# Mutating a minibinder against NADH-dependent flavin reductase subunit 2

The target is NADH-dependent flavin reductase subunit 2 from Lactobacillus johnsonii.

Target sequence: MKLLAIVGTNADFSYNRFLDQFMAKRYKDQAEIEVYEIADLPRFKKEAQPDSKVEEFKNKIREADGVIFATPEYDHGIPSALKSAMEWTGSHAQGNADVMKMKPAMVLGTSYGIQGASRAQEEMREILLSPDQSANVLPGNEVLIGHAADKFDKNTGDLLDQETIHAIDLAFNNFVKFVEQAQK

Starting binder sequence: MTLDDYIRLHRDLERRFSRLANRVDDREAKDFLRHLRRQARSARDFMEYLRDERRKQPMGRYQRRNERDNIRAARYFIRRAERFLDYVRRKFR

Computed backbone of the complex, before any changes:
Amino acid sequence: MKLLAIVGTNADFSYNRFLDQFMAKRYKDQAEIEVYEIADLPRFKKEAQPDSKVEEFKNKIREADGVIFATPEYDHGIPSALKSAMEWTGSHAQGNADVMKMKPAMVLGTSYGIQGASRAQEEMREILLSPDQSANVLPGNEVLIGHAADKFDKNTGDLLDQETIHAIDLAFNNFVKFVEQAQK
Amino acid sequence: MTLDDYIRLHRDLERRFSRLANRVDDREAKDFLRHLRRQARSARDFMEYLRDERRKQPMGRYQRRNERDNIRAARYFIRRAERFLDYVRRKFR
């Protein structure tokens, strides 16, 4: 099973990057998980000429059996870089778009505050369910990681909080089953 | 409302999406109704998996929370699906 774990920000430092890296390491015996950085993608423009980084991104999604979105919350929404990345994958983009169509997807995220990027995660699910994306979003299985600075080792990126690890384990195992059922 | 109730509602949505997709002439609306049917089927299959897992062992703290979250997500999908069905009926006949 191949999964693509998107870091939902272009920030140089993010606990959401640590979250994707944690999952890729922890679940390596269940799936090949590639952590994908969106920082190098150009800003979406409908009239844009073909771009090799955009085509690579679309190909990574196309080849993945499922996609994981780890997102922070910027001003009650997803980061602009993540929104732009998603616009490249929609039906109005040129060059073999619609890569999210019926693609199994899960959403989780971290925040410094208590809310665990809850508004951004809800917005991300709305984007994924839009007609232009039409993704196959994992029902429920919310993972809201608040107080991220208290739960990760800032220097190693290790997730230390056992309650959070248990929540991720359950959601990830459910996502694996969801992906397997979608492949029938 | 129970997990079994949401499984039944998704089965009903699958039939309604299929029937409306067969009646509308607009290609984009037809294709999206078929997508919604597939999404409803995938969600139902997963909820059936959760129901079967619940039968195998007593639910722990995380499993009970997970079931509540799945019921909440199913309500959300049902409301969105109902709005879209109403939209298509008004616009395309």

All structures and outcomes described here are computed predictions that have not been checked by measurement.

## Candidate 1: Arg38Asp

Arg38, on the binder's second helix, rests against target Met102, and aspartate reverses its charge. Predicted engagement of the target stays about the same. The variant's pose is uncertain, but the result suggests that a positive charge is dispensable here. The starting binder remains the parent sequence, on which the next mutation is made.

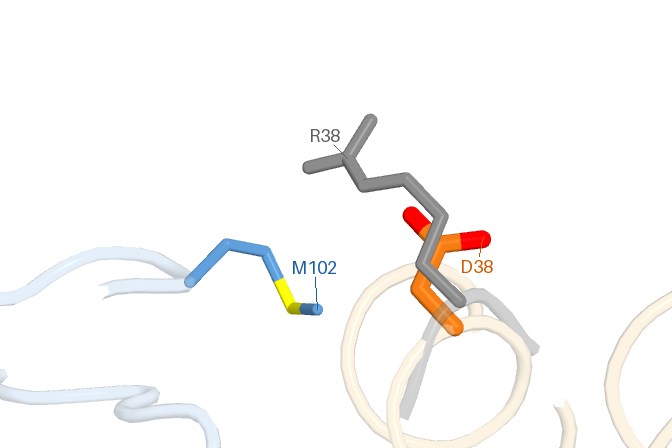
Arg38Asp beside target Met102, with the old side chain gray, the new one orange and target residues blue. Dashes in these pictures mark polar contacts in a single prediction; some don't hold up in repeat predictions, and the text doesn't count them.

## Candidate 2: Gln39Leu

Binder Gln39 touches target Met102 and hydrogen-bonds to the backbone of target Ala135. In the model, Gln39Leu appears to compromise binding, so it is dropped. No reliable pose emerges, but leucine's side chain cannot form that hydrogen bond, a plausible cost.

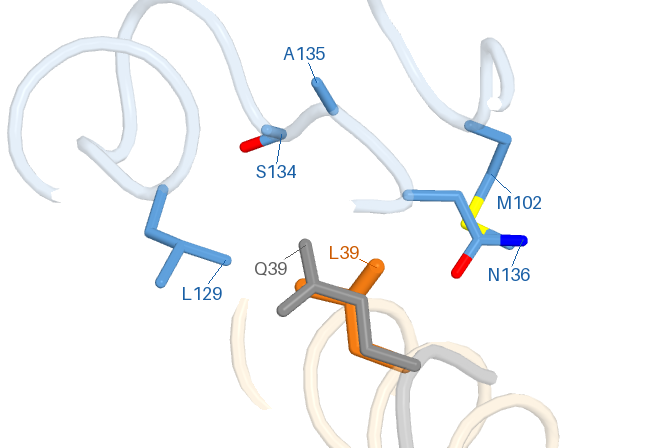
Gln39Leu among target Met102, Ala135 and Asn136.

## Candidate 3: Asn66Val

On the binder's third helix, Asn66 hydrogen-bonds to target Asn141 and Asn174 and leans on Leu170. Swap in valine and the binder ends up with weaker predicted binding, so Asn66 stays. The new contacts are uncertain, though losing the amide's hydrogen bonds without compensation is a reasonable explanation.

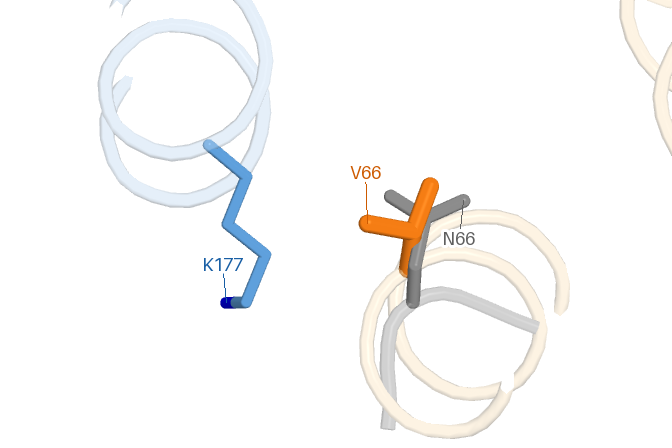
Asn66Val near target Lys177, with the old binder laid onto the new pose.

## Candidate 4: Arg38Phe

This mutation puts an aromatic ring where binder Arg38 meets target Met102. Modelled engagement persists essentially unchanged, and arginine is retained. The ring contacts target Met102 and Asn136, while binder Gln39 shifts from Met102 to target Leu129 and Asn136. With both an acid and an aromatic tolerated, position 38 seems permissive.

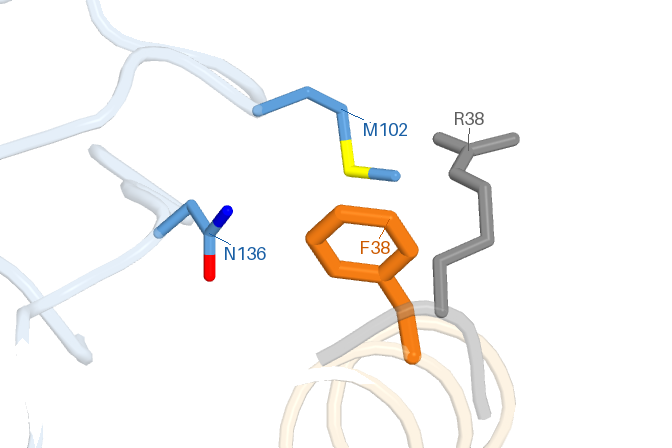
Arg38Phe with target Met102 and Asn136.

## Candidate 5: Asn70Tyr

Asn70, on the binder's third helix, hydrogen-bonds to target Asn141. According to the prediction, Asn70Tyr appears to weaken binding, and it is set aside. The model cannot place this variant with confidence, so the idea that a rigid ring fits poorly here is only a guess.

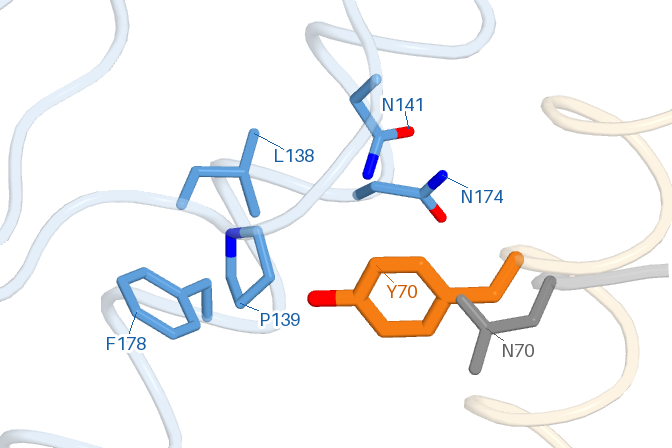
Asn70Tyr near target Pro139, Asn141 and Asn174, with the old binder laid onto the new pose.

## Candidate 6: Gln39Arg/Asp45Arg

Binder Gln39 contacts target Met102 and Ala135, while binder Asp45 only grazes target Gln181. Put arginine at both positions and the result is a weaker binder in the model, with no dependable pose. The pair is dropped. Losing glutamine may matter again, but its effect cannot be separated from the charge reversal at position 45.

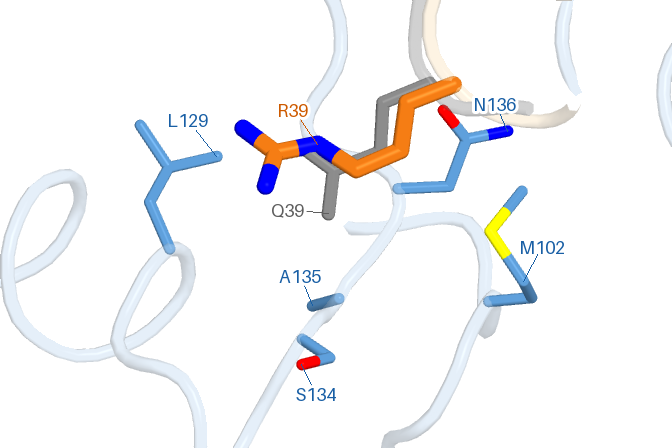
Gln39Arg among target Met102, Ala135 and Asn136.

## Candidate 7: Tyr49Trp

Tyr49, on the binder's second helix, lies against target Lys177. Predicted engagement intensifies with Tyr49Trp, which joins the parent sequence. Tryptophan keeps the lysine contact, and the backbone of binder Asp45 gains a hydrogen bond to target Gln181, although binder Gln39 leaves target Met102. The larger ring probably offers more surface to the hydrocarbon portion of the lysine.

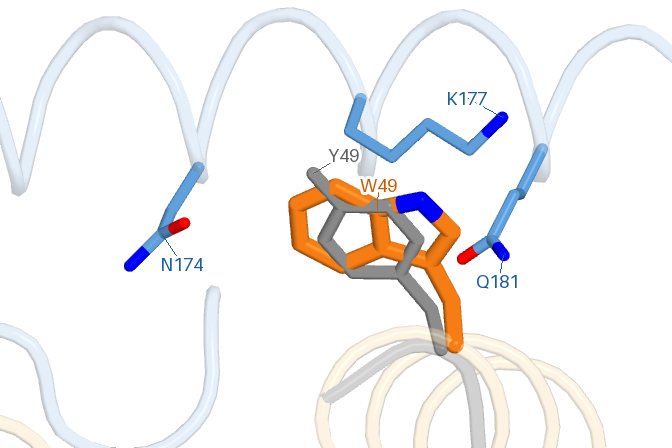
Tyr49Trp with target Asn174, Lys177 and Gln181.

## Candidate 8: Phe32Met

Phe32, early in the binder's second helix, sits against target Pro131. In the calculation, Phe32Met appears to be neutral and is not adopted. Methionine preserves the proline contact while several polar contacts elsewhere change, suggesting that another sizeable hydrophobic side chain can do this job.

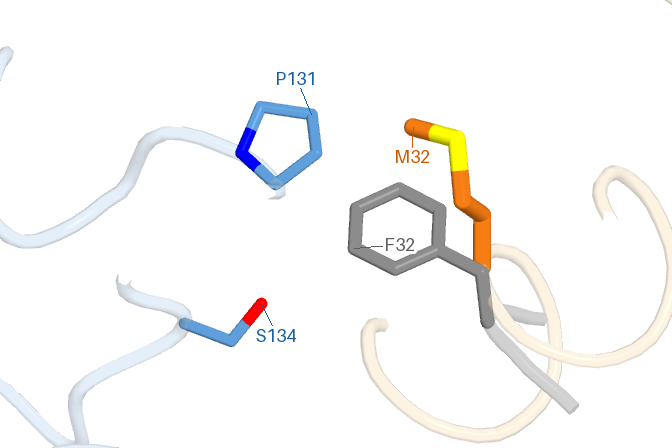
Phe32Met beside target Pro131 and Ser134.

## Candidate 9: Arg54Tyr

Arg54, late in the binder's second helix, has no consistent partner on the target. Swap in tyrosine and the binder ends up far stronger in the prediction, so Arg54Tyr is carried forward.

The new ring lies against target Leu170 and its hydroxyl hydrogen-bonds to target Asn174, which binder Trp49 now also touches. Binder Asn70 loses its bond to target Asn141. Tyrosine likely suits this patch because one side chain can serve both a nonpolar residue and its polar neighbor.

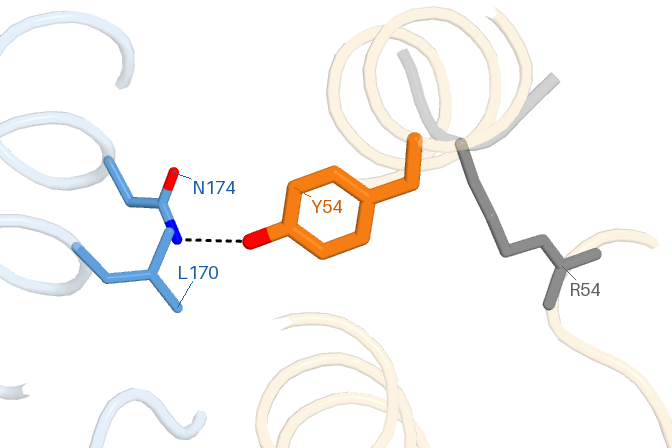
Arg54Tyr with target Leu170 and Asn174.

## Candidate 10: Asn66Val

Asn66Val is now tested alongside binder Trp49 and Tyr54, where Asn66 still bonds to target Asn141 and Asn174 and touches Leu170. Computed engagement wanes, and the mutation is dropped. Valine merely brushes target Asn141, and both Trp49 and Tyr54 lose their contacts with target Asn174. Removing the amide seems to unsettle a cluster of interactions.

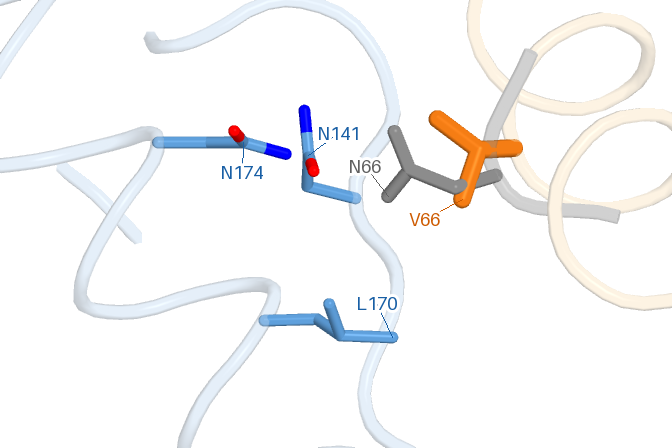
Asn66Val with target Asn141, Leu170 and Asn174.

## Candidate 11: Ser42Met/Arg80Phe

Binder Ser42 hydrogen-bonds to target Asn136, and binder Arg80, on the third helix, touches target Leu129. In the model, Ser42Met/Arg80Phe appears to compromise binding severely and is discarded.

Methionine contacts target Asn136 and Ala182, and phenylalanine keeps Leu129. However, the serine's hydrogen bond disappears, as do those from binder Gln39 and Asp45. Bulk at position 42 may displace the second helix, though either mutation could be responsible.

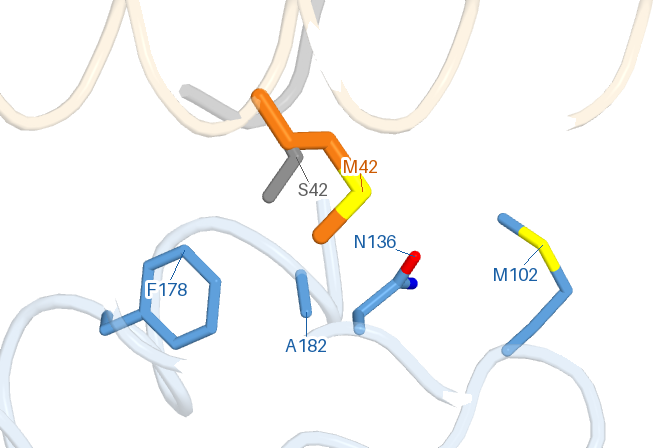
Ser42Met among target Met102, Asn136, Phe178 and Ala182.

## Candidate 12: Tyr62Leu/Asn66Val

Binder Tyr62 rests on target Glu163 and His166, one helical turn from binder Asn66 and its bonds to target Asn141 and Asn174. Introduce Tyr62Leu/Asn66Val and the binder is expected to bind much like the parent sequence, which stays in place.

Leucine contacts target His166 and Ala167, while valine and binder Gln63 meet target Leu170. Since Asn66Val alone is unfavorable in this same parent sequence, leucine apparently compensates, perhaps by letting the helix settle into nonpolar packing.

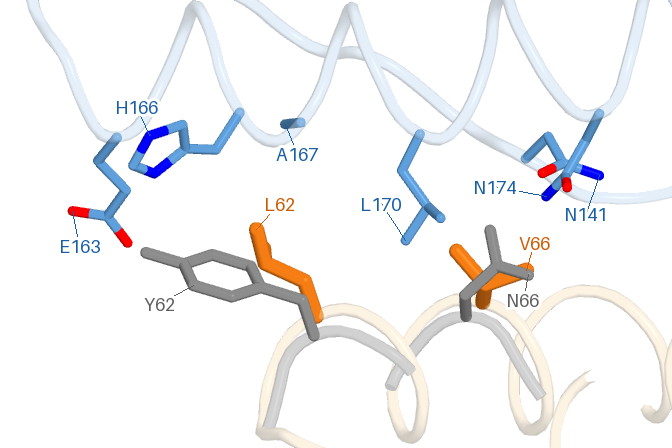
Tyr62Leu/Asn66Val with target Asn141, His166, Ala167 and Leu170.

## Candidate 13: His35Val/Ser42Gly

On the binder's second helix, His35 touches target Met102 and Ser134, and Ser42 bonds to target Asn136. Predicted engagement by the His35Val/Ser42Gly variant strengthens, and both mutations enter the parent sequence.

Valine keeps only the Ser134 contact, and glycine just skims target Phe178 and Gln181. These sparser contacts do not explain the gain, and neither mutation is tested alone here.

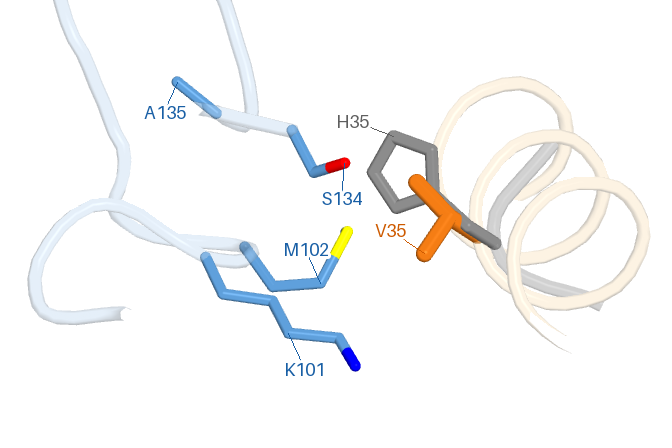
His35Val among target Lys101, Met102, Ser134 and Ala135.

## Candidate 14: Tyr62His/Asn66Lys

Binder Tyr62 now hydrogen-bonds to target Glu163 and touches His166, while binder Asn66 bridges target Asn141 and Asn174. According to the model, Tyr62His/Asn66Lys appears to weaken binding greatly, and it is dropped.

Histidine finds no steady partner, lysine keeps only target Leu170, and binder Tyr54 loses its bond to target Asn174. This pair seems to give up polar contacts without enough new packing to compensate.

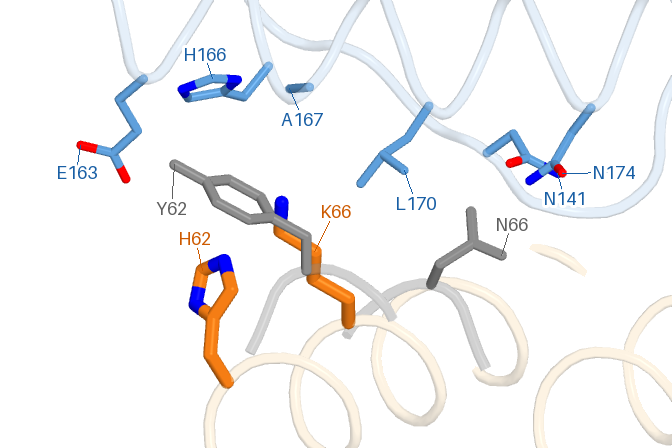
Tyr62His/Asn66Lys with target Asn141, Glu163, His166, Leu170 and Asn174.

## Candidate 15: Phe32Ser

Binder Phe32 still covers target Pro131. Swap in serine and the binder ends up with lower predicted affinity, so phenylalanine stays. Serine makes no lasting target contact. Unlike methionine, it is probably too short and polar to cover the proline ring.

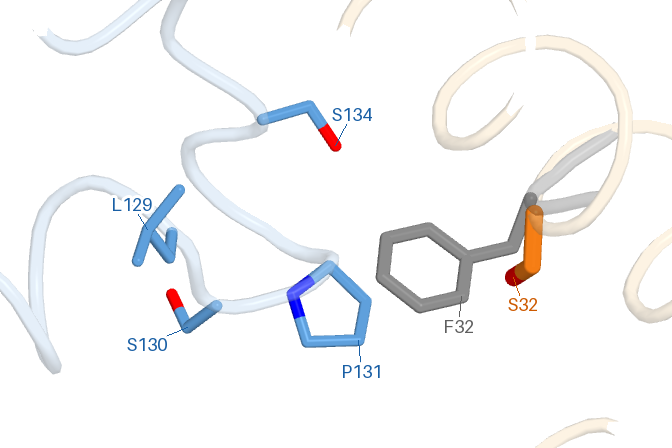
Phe32Ser near target Leu129, Ser130, Pro131 and Ser134.

## Candidate 16: Tyr54Phe

Tyr54Phe removes only the hydroxyl through which binder Tyr54 bonds to target Asn174. Modelled engagement falls sharply, and tyrosine is retained. Phenylalanine has no stable contact with the target, and binder Tyr62 replaces binder Asn66 against target Leu170. The comparison suggests that the hydroxyl helps hold the ring at the interface in this parent sequence.

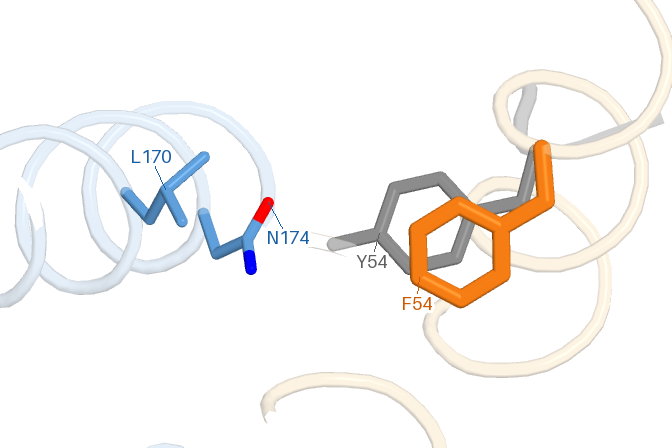
Tyr54Phe with target Leu170 and Asn174.

## Candidate 17: Phe32Tyr/Asn66Val

These mutations alter binder Phe32, against target Pro131, and binder Asn66, between target Asn141 and Asn174. In the prediction, the pair appears to compromise binding and is not kept.

Tyrosine touches target Ser130 and Pro131 and bonds to the backbone of Leu129. Valine makes only glancing contacts, and binder Tyr54 again loses its bond to target Asn174. This resembles Asn66Val alone, but the contribution of Phe32Tyr is unknown.

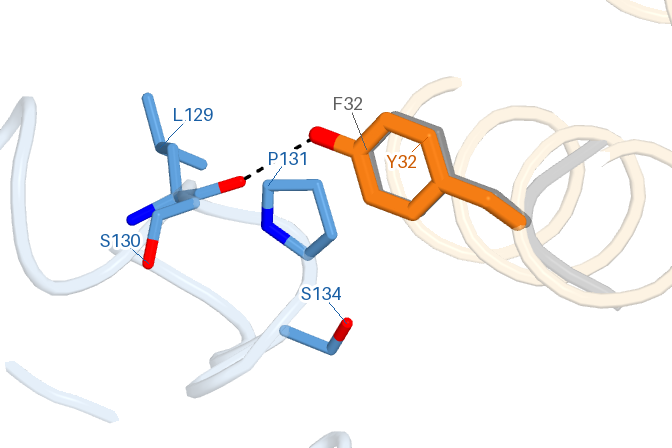
Phe32Tyr near target Leu129, Ser130, Pro131 and Ser134.

## Candidate 18: Asn70Met

In the current parent sequence, binder Asn70 only brushes target Pro139, Gly140 and Asn141. Put in methionine and the model gives a stronger binder, so Asn70Met is carried forward.

Methionine lies across target Pro139 and Gly140. Binder Met59 and Tyr62 reach target Leu170, and binder Asn66 gains a bond to the backbone of target Asn141, although binder Tyr54 and Tyr62 lose their hydrogen bonds. A flexible nonpolar chain may follow this loop better than short asparagine or the rigid tyrosine tried in an earlier parent sequence.

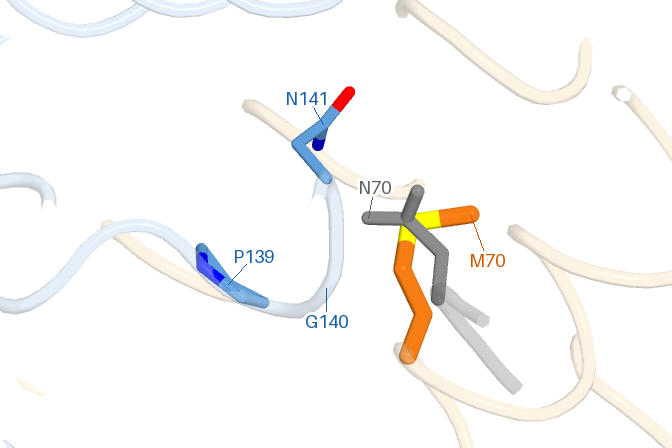
Asn70Met beside target Pro139, Gly140 and Asn141.

## Candidate 19: Gly42Ser

Gly42Ser restores the original residue where binder Gly42 lightly meets target Phe178 and Gln181. Predicted engagement holds about steady, and glycine stays. Serine regains its bond to target Asn136, but binder Met59 and Tyr62 leave target Leu170, so gains and losses may cancel. This hints that His35Val drives the earlier paired improvement, although the parent sequence has since changed.

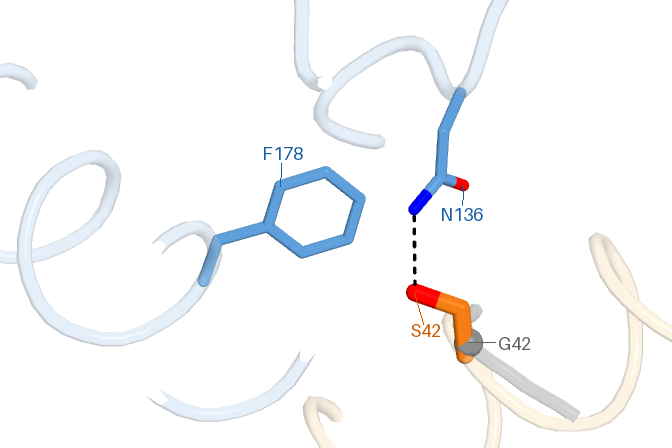
Gly42Ser with target Asn136 and Phe178.

## The resulting design

The best design overall is candidate 18, which carries His35Val/Ser42Gly/Tyr49Trp/Arg54Tyr/Asn70Met. It is predicted to bind far better than the starting binder, and its interface is modelled with confidence.

Final binder sequence: MTLDDYIRLHRDLERRFSRLANRVDDREAKDFLRVLRRQARGARDFMEWLRDEYRKQPMGRYQRRNERDMIRAARYFIRRAERFLDYVRRKFR

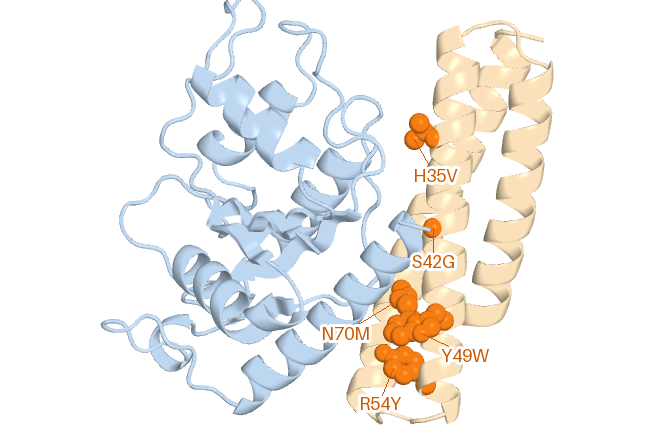
The final complex, with the target pale blue, the binder pale orange and side chains that differ from the start as orange spheres.

## What this target wants from a binder

The predictions favor large aromatics facing the target helix that bears Leu170, Asn174 and Lys177: tryptophan at binder position 49 and tyrosine at 54. Tyrosine is strongly preferred over arginine or phenylalanine, although its hydrogen bond is absent from the final model and may not be the whole explanation.

Along the target's loops, the model favors a sizeable hydrophobic residue at binder position 32 for Pro131, glutamine at 39 for the Ala135 backbone, asparagine at 66 for Asn141, and methionine at 70 for Pro139 and Gly140. Valine at 35 does well with glycine or serine at 42, while position 38 tolerates varied chemistry.

Binder Phe46 also contacts target Leu138, Pro139 and Phe178, and binder Arg61 and Arg72 form salt bridges with target Glu163 and Glu142, respectively. No candidate tests their importance.

The predictions disfavor serine at binder position 32, leucine at 39, tyrosine at 70, and valine at 66 unless leucine at 62 accompanies it. They also argue against Gln39Arg/Asp45Arg and, more strongly, Ser42Met/Arg80Phe and Tyr62His/Asn66Lys, each judged only as a pair.